Biochemist: A glutamine sits on a strand of our target, a BrnT family toxin, as a polar residue in a site rich in phenylalanines.

The target sequence is: MNDMRFEWDNKKEKANIKKHGISFDEPRKVFFDENAIQFFDPDRSEDEDRFILLGISHKLRVLVVCHCFRKSETVIRIFSARKADKDEEIEYWRSKK

The starting minibinder is: NEIEDLRKMILRFRAVIGKGKRLLAKIEKGEVKRSAEEVLKEMRKKVDEEVEKVPESVRERAKEILEKRFKRFEREAEEVFKKLEQ

Co-folded model of the target and the binder:
Amino acid sequence: MNDMRFEWDNKKEKANIKKHGISFDEPRKVFFDENAIQFFDPDRSEDEDRFILLGISHKLRVLVVCHCFRKSETVIRIFSARKADKDEEIEYWRSKK
Amino acid sequence: NEIEDLRKMILRFRAVIGKGKRLLAKIEKGEVKRSAEEVLKEMRKKVDEEVEKVPESVRERAKEILEKRFKRFEREAEEVFKKLEQ
């Protein structure tokens, strides 16, 4: 098994920029945050297992990144990303220490 | 380089832990029946396998990174199984 890679739908990225002001390159980098918290998202996991990653970006803001794993866990697919709300930021910083 | 190897390992670790969290969610809902011992032993084995994939020169650093994150998974699992005992 070779390197993991990222993918996303360009239409979803454009919609995410319009709605949240966030391209998917920024959330891609959250996956390298050692302190990021991963959650399974059962409400969105009916046909495909979906996850949420709560972590800090290179722009020093905490994001909530909706994603899944594909192709025998060799691909990370990003569906959406937004800024964390106040409770989510508190959760991130609390778990860091 | 060593930084890139550790970054690749972090991504693979997220896939491993993601599968574990999905399993815990199903156990909590009663959809799957597994013991805490079985789940934690299996997950430890998979995490150790990911550590072995990095070059020996960075293996101690890889263990440090993943152990802190695996302990978080262990606490989450303990909470799920504690609820099932009640």

How do the two meet?

Structural biologist: The binder's first helix lies across that glutamine, Gln38, and target residues including Phe31, Phe32, Phe40 and Phe69. Its third helix meets the target loop carrying Glu34. Every structure and change in binding I describe is a prediction, not a measurement.

Biochemist: After changing binder lysine 21 to leucine, how well does it bind?

Structural biologist: Far better, by prediction. Lys21, in the first helix, rests against target Gln38 and hydrogen bonds to its backbone. Leucine gives up that bond but touches both Gln38 and Phe39, while binder Arg14 and Ile17 also settle against Gln38. A nonpolar side chain may seat the helix better on this strand. Leu21 is carried forward.

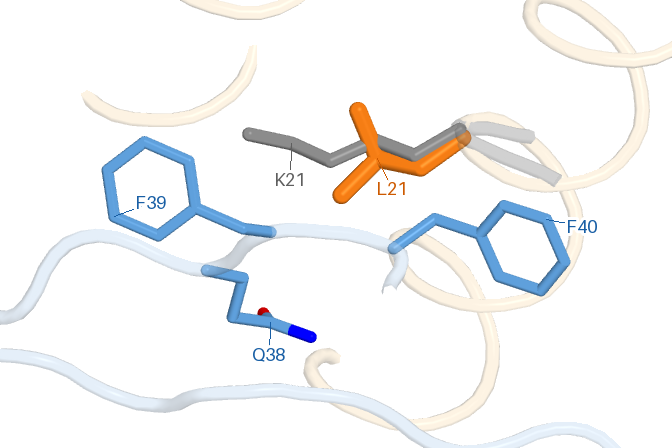
Lysine 21 to leucine, with the old side chain gray, the new one orange, and target Gln38, Phe39 and Phe40 blue. The close-ups each come from a single predicted structure, whose polar contacts are dashed; some don't hold up in repeat predictions, and the text doesn't count them.

Biochemist: With arginine 14 to phenylalanine, does binding go down?

Structural biologist: Yes, predicted binding goes down. From the first helix, Arg14 hydrogen bonds to the backbone of target Phe31 and Asp33. Phenylalanine preserves the packing on target Phe31, Gln38 and Leu53 and adds Phe69, but its ring cannot donate those bonds. The extra packing apparently fails to repay their loss.

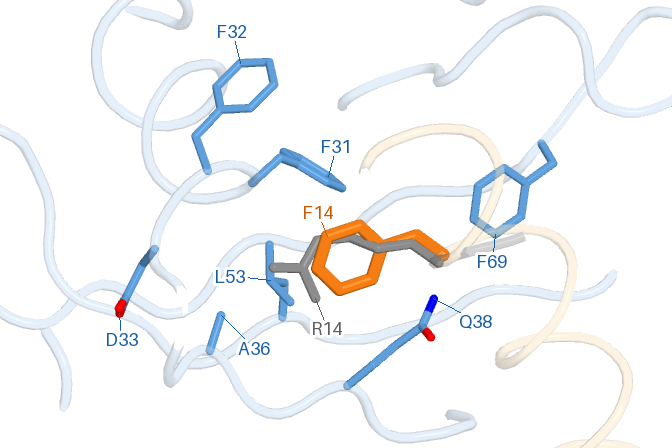
Arginine 14 to phenylalanine, among target Phe31, Asp33, Gln38, Leu53 and Phe69.

Biochemist: I'm deciding whether to order the alanine 25 to leucine mutant. Is it better or worse than the best design so far?

Structural biologist: Worse; binding is expected to drop. Either residue at this first-helix position lies against target Phe40, and binder Arg14 gains contact with target Phe69. Leucine finds no new partner, so its bulk may simply be awkward beside the ring.

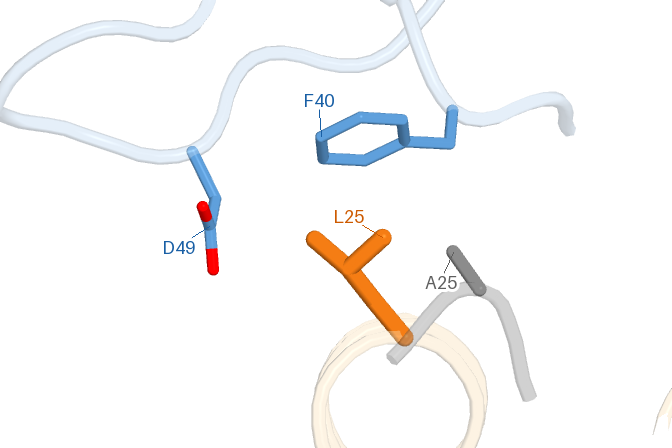
Alanine 25 to leucine, near target Phe40 and Asp49.

Biochemist: For leucine 11 to isoleucine, which way does binding move?

Structural biologist: Sharply downward in the prediction. Leu11, in the first helix, nestles among target Met4, Phe6, Phe31 and Phe32. Isoleucine touches the same residues, and binder Ile10 picks up target Glu34, so the contacts don't explain the drop. Perhaps branching next to the backbone fits this hydrophobic patch poorly.

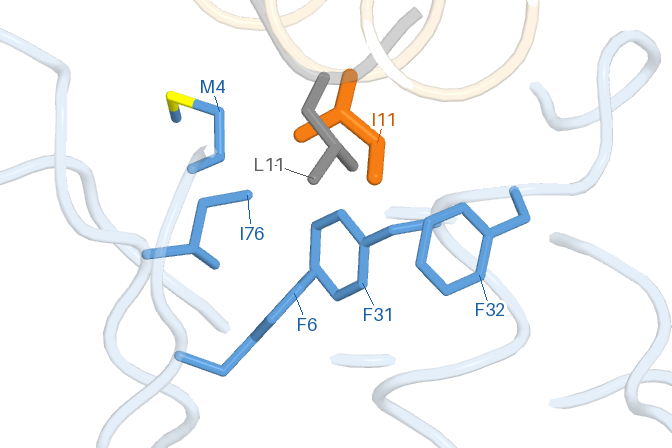
Leucine 11 to isoleucine, among target Met4, Phe6, Phe31 and Phe32.

Biochemist: How well does the binder do after lysine 19 to asparagine?

Structural biologist: Probably about as well as before. Lys19, in the first helix, forms a salt bridge with target Glu73, which the shorter asparagine only grazes. Meanwhile binder Arg12 reaches target Met1, and binder Arg14 adds a hydrogen bond to Gln38 and contact with Phe69. The bridge seems either dispensable or compensated. Lys19 stays.

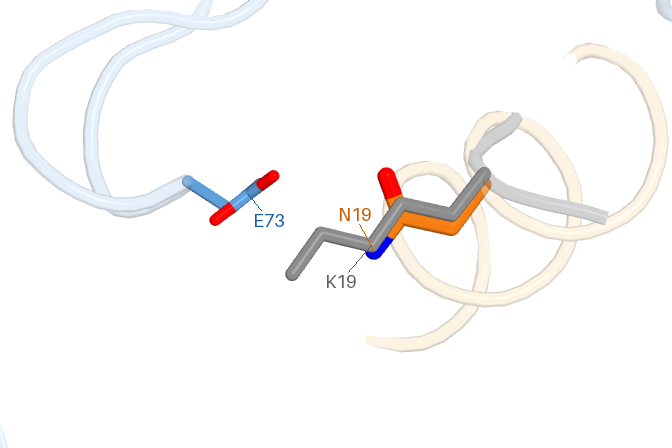
Lysine 19 to asparagine, beside target Glu73.

Biochemist: Does alanine 25 to isoleucine lower binding?

Structural biologist: Yes, computed binding falls. Isoleucine meets target Phe40 just as alanine does and gains nothing else. As with leucine, I suspect the side chain is larger than this spot comfortably accepts.

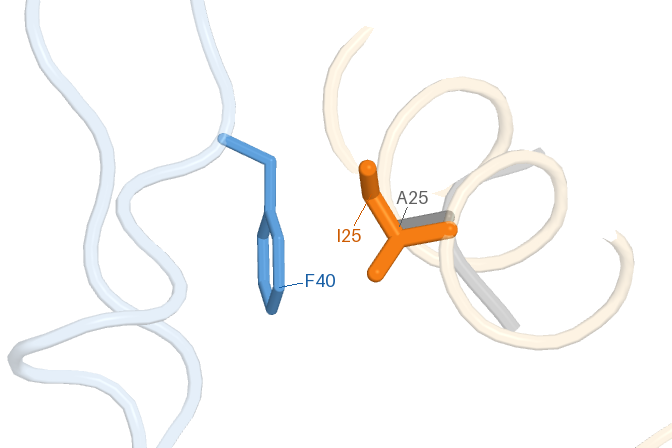
Alanine 25 to isoleucine, beside target Phe40.

Biochemist: Would alanine 15 to methionine be a better or worse mutant to order?

Structural biologist: Neither; predicted binding is about the same. Ala15, in the first helix, touches target Phe69 and Glu73, and so does methionine, while binder Leu11 adds target Ile76. The flexible chain appears to find room without offering an advantage, so alanine remains.

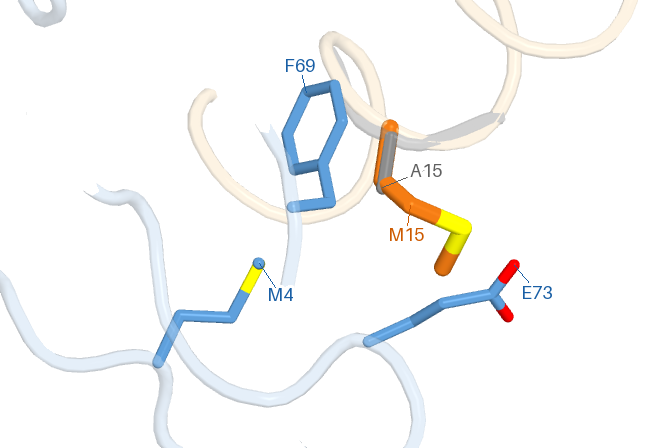
Alanine 15 to methionine, near target Met4, Phe69 and Glu73.

Biochemist: What is the direction of any change for isoleucine 65 to histidine?

Structural biologist: Downward: modelled binding deteriorates. Ile65, in the third helix, leans on target Glu34, and histidine keeps that contact, which leaves the cause unclear. An aliphatic side chain may fit against this loop, or support its own helix, better than a polar ring.

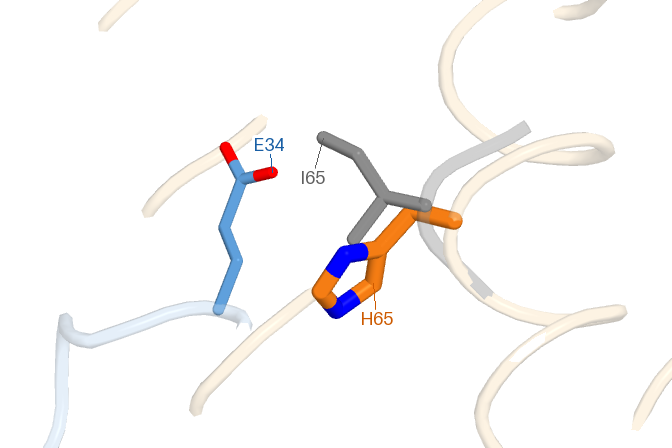
Isoleucine 65 to histidine, beside target Glu34.

Biochemist: After arginine 7 to glutamate, how well does it bind?

Structural biologist: About as well as before, by prediction. Both residues lie against target Phe32 from early in the first helix. Since reversing the charge makes little difference, the contact probably relies on the carbon portion of the side chain. Arg7 is retained.

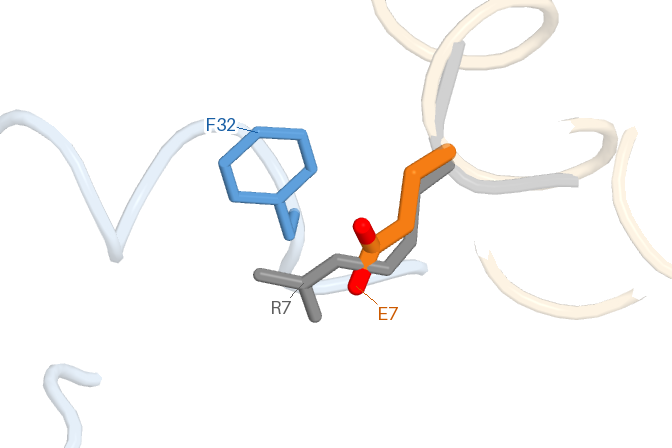
Arginine 7 to glutamate, beside target Phe32.

Biochemist: Does binding fall with alanine 15 to histidine?

Structural biologist: No, it is predicted to stay level. Histidine keeps alanine's contacts with target Phe69 and Glu73 and adds a hydrogen bond to Glu73, but binder Lys19 stops packing against that glutamate. Gain and loss may cancel, and the substitution is not kept.

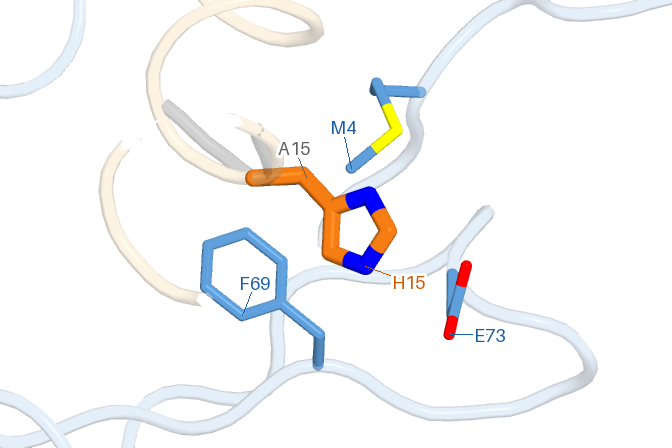
Alanine 15 to histidine, near target Met4, Phe69 and Glu73.

Biochemist: Suppose I order alanine 25 to valine. Is it better or worse than the best design so far?

Structural biologist: Neither; expect about the same binding. Valine maintains the contact with target Phe40, and binder Leu11 gains target Ile76. Valine branches at the same carbon as isoleucine, so size looks a likelier limit here than branching. Ala25 stays.

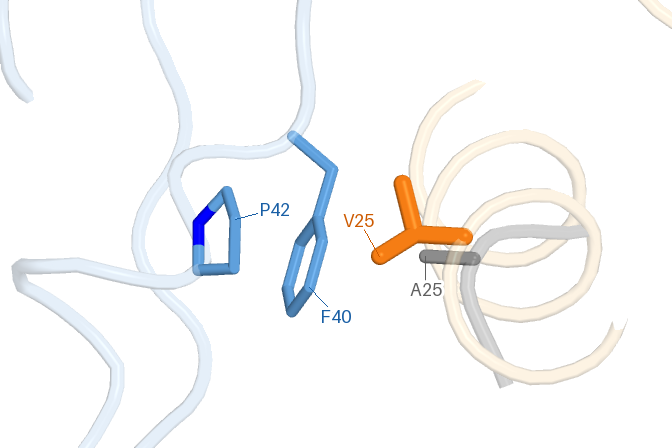
Alanine 25 to valine, near target Phe40 and Pro42.

Biochemist: Which way does glycine 18 to tryptophan take binding?

Structural biologist: Steeply downward, as computed. Gly18, in the first helix, only brushes target Gln38 and Phe51. Tryptophan presses against target Phe51, Cys68, Phe69 and Glu73. Binder Leu21 gains Phe51, but binder Arg22 loses Phe40. Glycine probably lets the helix approach closely, and a large ring may disturb that fit despite touching more residues.

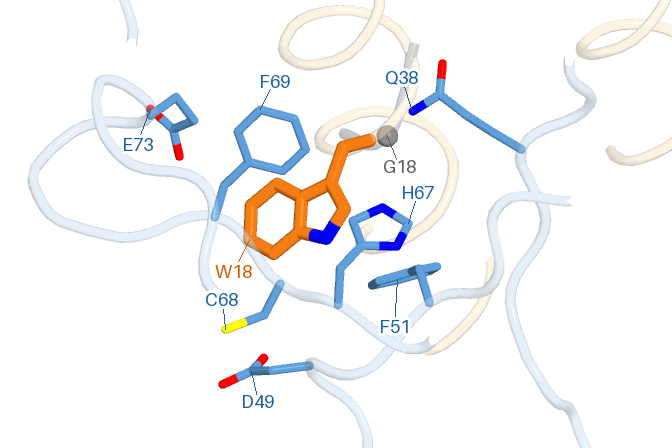
Glycine 18 to tryptophan, among target Gln38, Phe51, Cys68, Phe69 and Glu73.

Biochemist: How well does the arginine 14 to tyrosine mutant bind?

Structural biologist: About as well as before, in the prediction. Tyrosine keeps the hydrogen bond to the target Phe31 backbone, loses the one to Asp33 and adds contact with Phe69. Binder Leu11 and Ile17 lose their contacts with Phe31 and Gln38, respectively. Tyrosine differs from phenylalanine only by its hydroxyl, which suggests that a donor to the target backbone matters here. Arg14 remains.

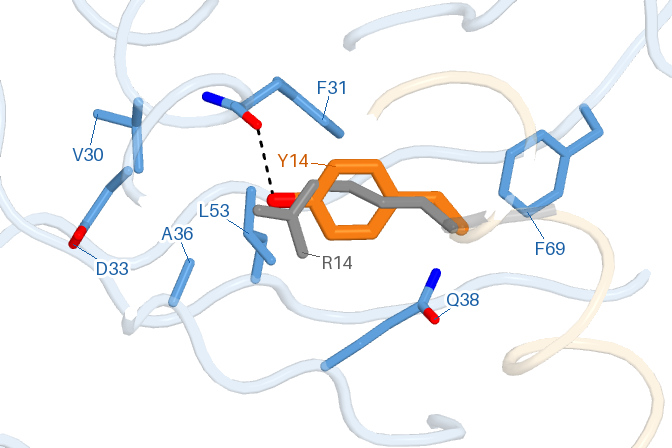
Arginine 14 to tyrosine, among target Phe31, Asp33, Gln38, Leu53 and Phe69.

Biochemist: Is binding reduced by arginine 61 to tryptophan?

Structural biologist: Yes, it is predicted to weaken. Arg61, in the third helix, forms a salt bridge with target Glu34, whereas tryptophan makes no lasting contact with the target. Losing the charge pair with nothing in return is the likely cost.

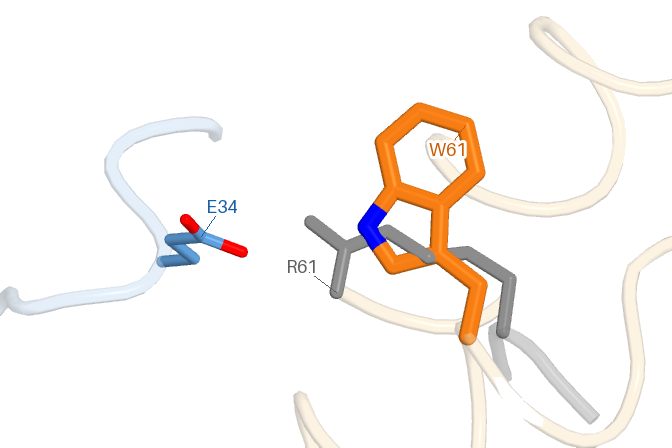
Arginine 61 to tryptophan, near target Glu34.

Biochemist: I'm considering ordering isoleucine 17 to glutamate. Does it bind better or worse?

Structural biologist: Better; predicted binding improves. Ile17, in the first helix, simply rests against target Gln38, while glutamate hydrogen bonds to it. Binder Arg14 shifts its packing from Gln38 to target Phe69, and binder Leu21 lets go of target Phe39. A hydrogen bond acceptor plausibly suits the glutamine better than a hydrocarbon does. Glu17 joins Leu21 in the best design so far.

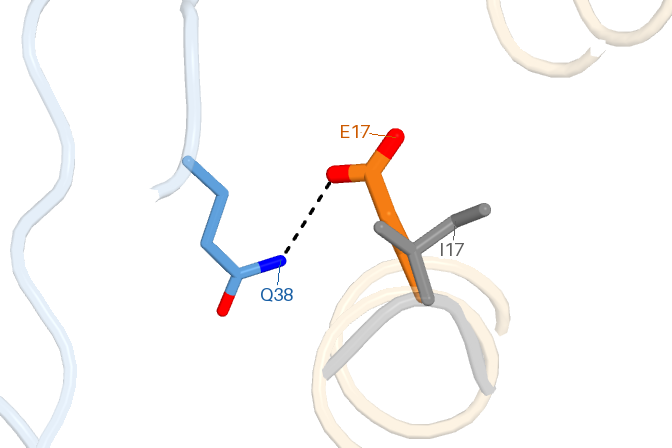
Isoleucine 17 to glutamate, beside target Gln38.

Biochemist: For arginine 22 to lysine, is there a shift in either direction?

Structural biologist: No real shift is predicted. From the first helix, both side chains lie along target Phe40 and form a salt bridge with target Asp49. A long chain with a positive tip seems sufficient, and Arg22 stays.

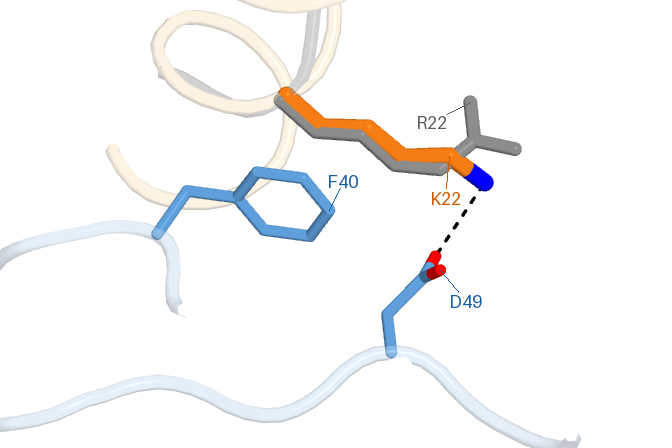
Arginine 22 to lysine, near target Phe40 and Asp49.

Biochemist: After glycine 18 to leucine, how well does it bind?

Structural biologist: Far less well, by prediction. Leucine contacts target Phe51 and Phe69, where glycine hardly touches the target. However, binder Arg14 loses its backbone hydrogen bond to Gln38 and its contact with Phe69, and binder Lys8 stops packing against target Asp3. As with tryptophan, the added bulk seems to push the helix out of position.

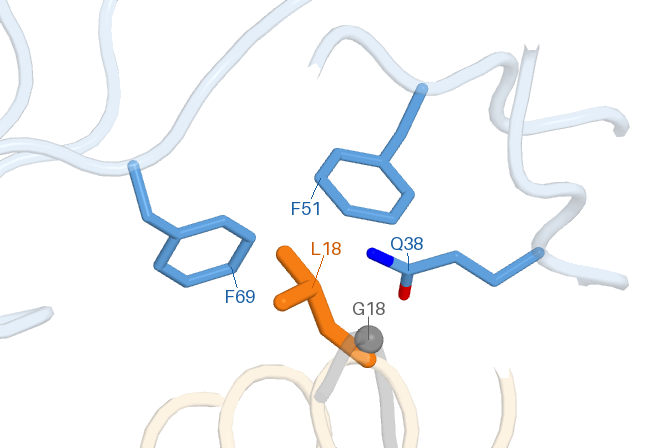
Glycine 18 to leucine, among target Gln38, Phe51 and Phe69.

Biochemist: Does valine 47 to isoleucine bring binding down?

Structural biologist: No, computed binding holds level. This position is in the second helix, and neither residue has a persistent contact with the target. A conservative substitution there probably leaves the interface alone, and it is not carried forward.

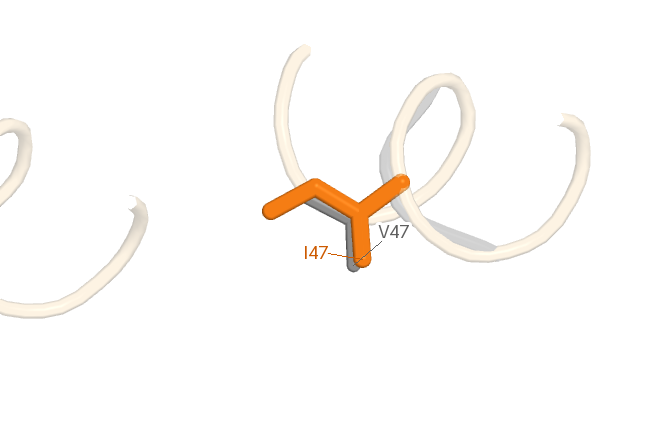
Valine 47 to isoleucine, with no target residue close enough to be drawn.

Biochemist: Which design is best overall?

Structural biologist: The one combining lysine 21 to leucine with isoleucine 17 to glutamate. It is predicted to bind far better than the start, and its interface is modelled with confidence.

Its sequence is: NEIEDLRKMILRFRAVEGKGLRLLAKIEKGEVKRSAEEVLKEMRKKVDEEVEKVPESVRERAKEILEKRFKRFEREAEEVFKKLEQ

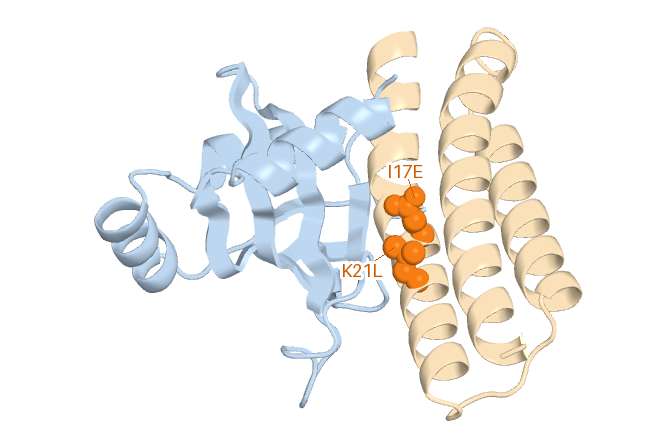
The whole final complex, with the target pale blue, the binder pale orange, and binder Glu17 and Leu21 as orange spheres.

Biochemist: So what does this target want from a binder?

Structural biologist: The predictions favor a closely seated first helix. On the binder, that means Leu11 in the hydrophobic patch around target Phe31 and Phe32, and glycine at 18 facing target Phe51. Position 14 needs a side chain that both packs and donates a hydrogen bond to the target backbone, as arginine and tyrosine do. Around target Gln38, they favor glutamate at 17 for hydrogen bonding and leucine at 21 for packing. Position 25 should stay small, alanine or valine, against target Phe40, and either arginine or lysine at 22 pairs with target Asp49. From the third helix, Arg61 and Ile65 suit target Glu34.

Binder positions 7, 15, 19 and 47 tolerate the substitutions tried. The predictions argue most strongly against bulk at 18 and isoleucine at 11, and also against phenylalanine at 14, leucine or isoleucine at 25, tryptophan at 61 and histidine at 65.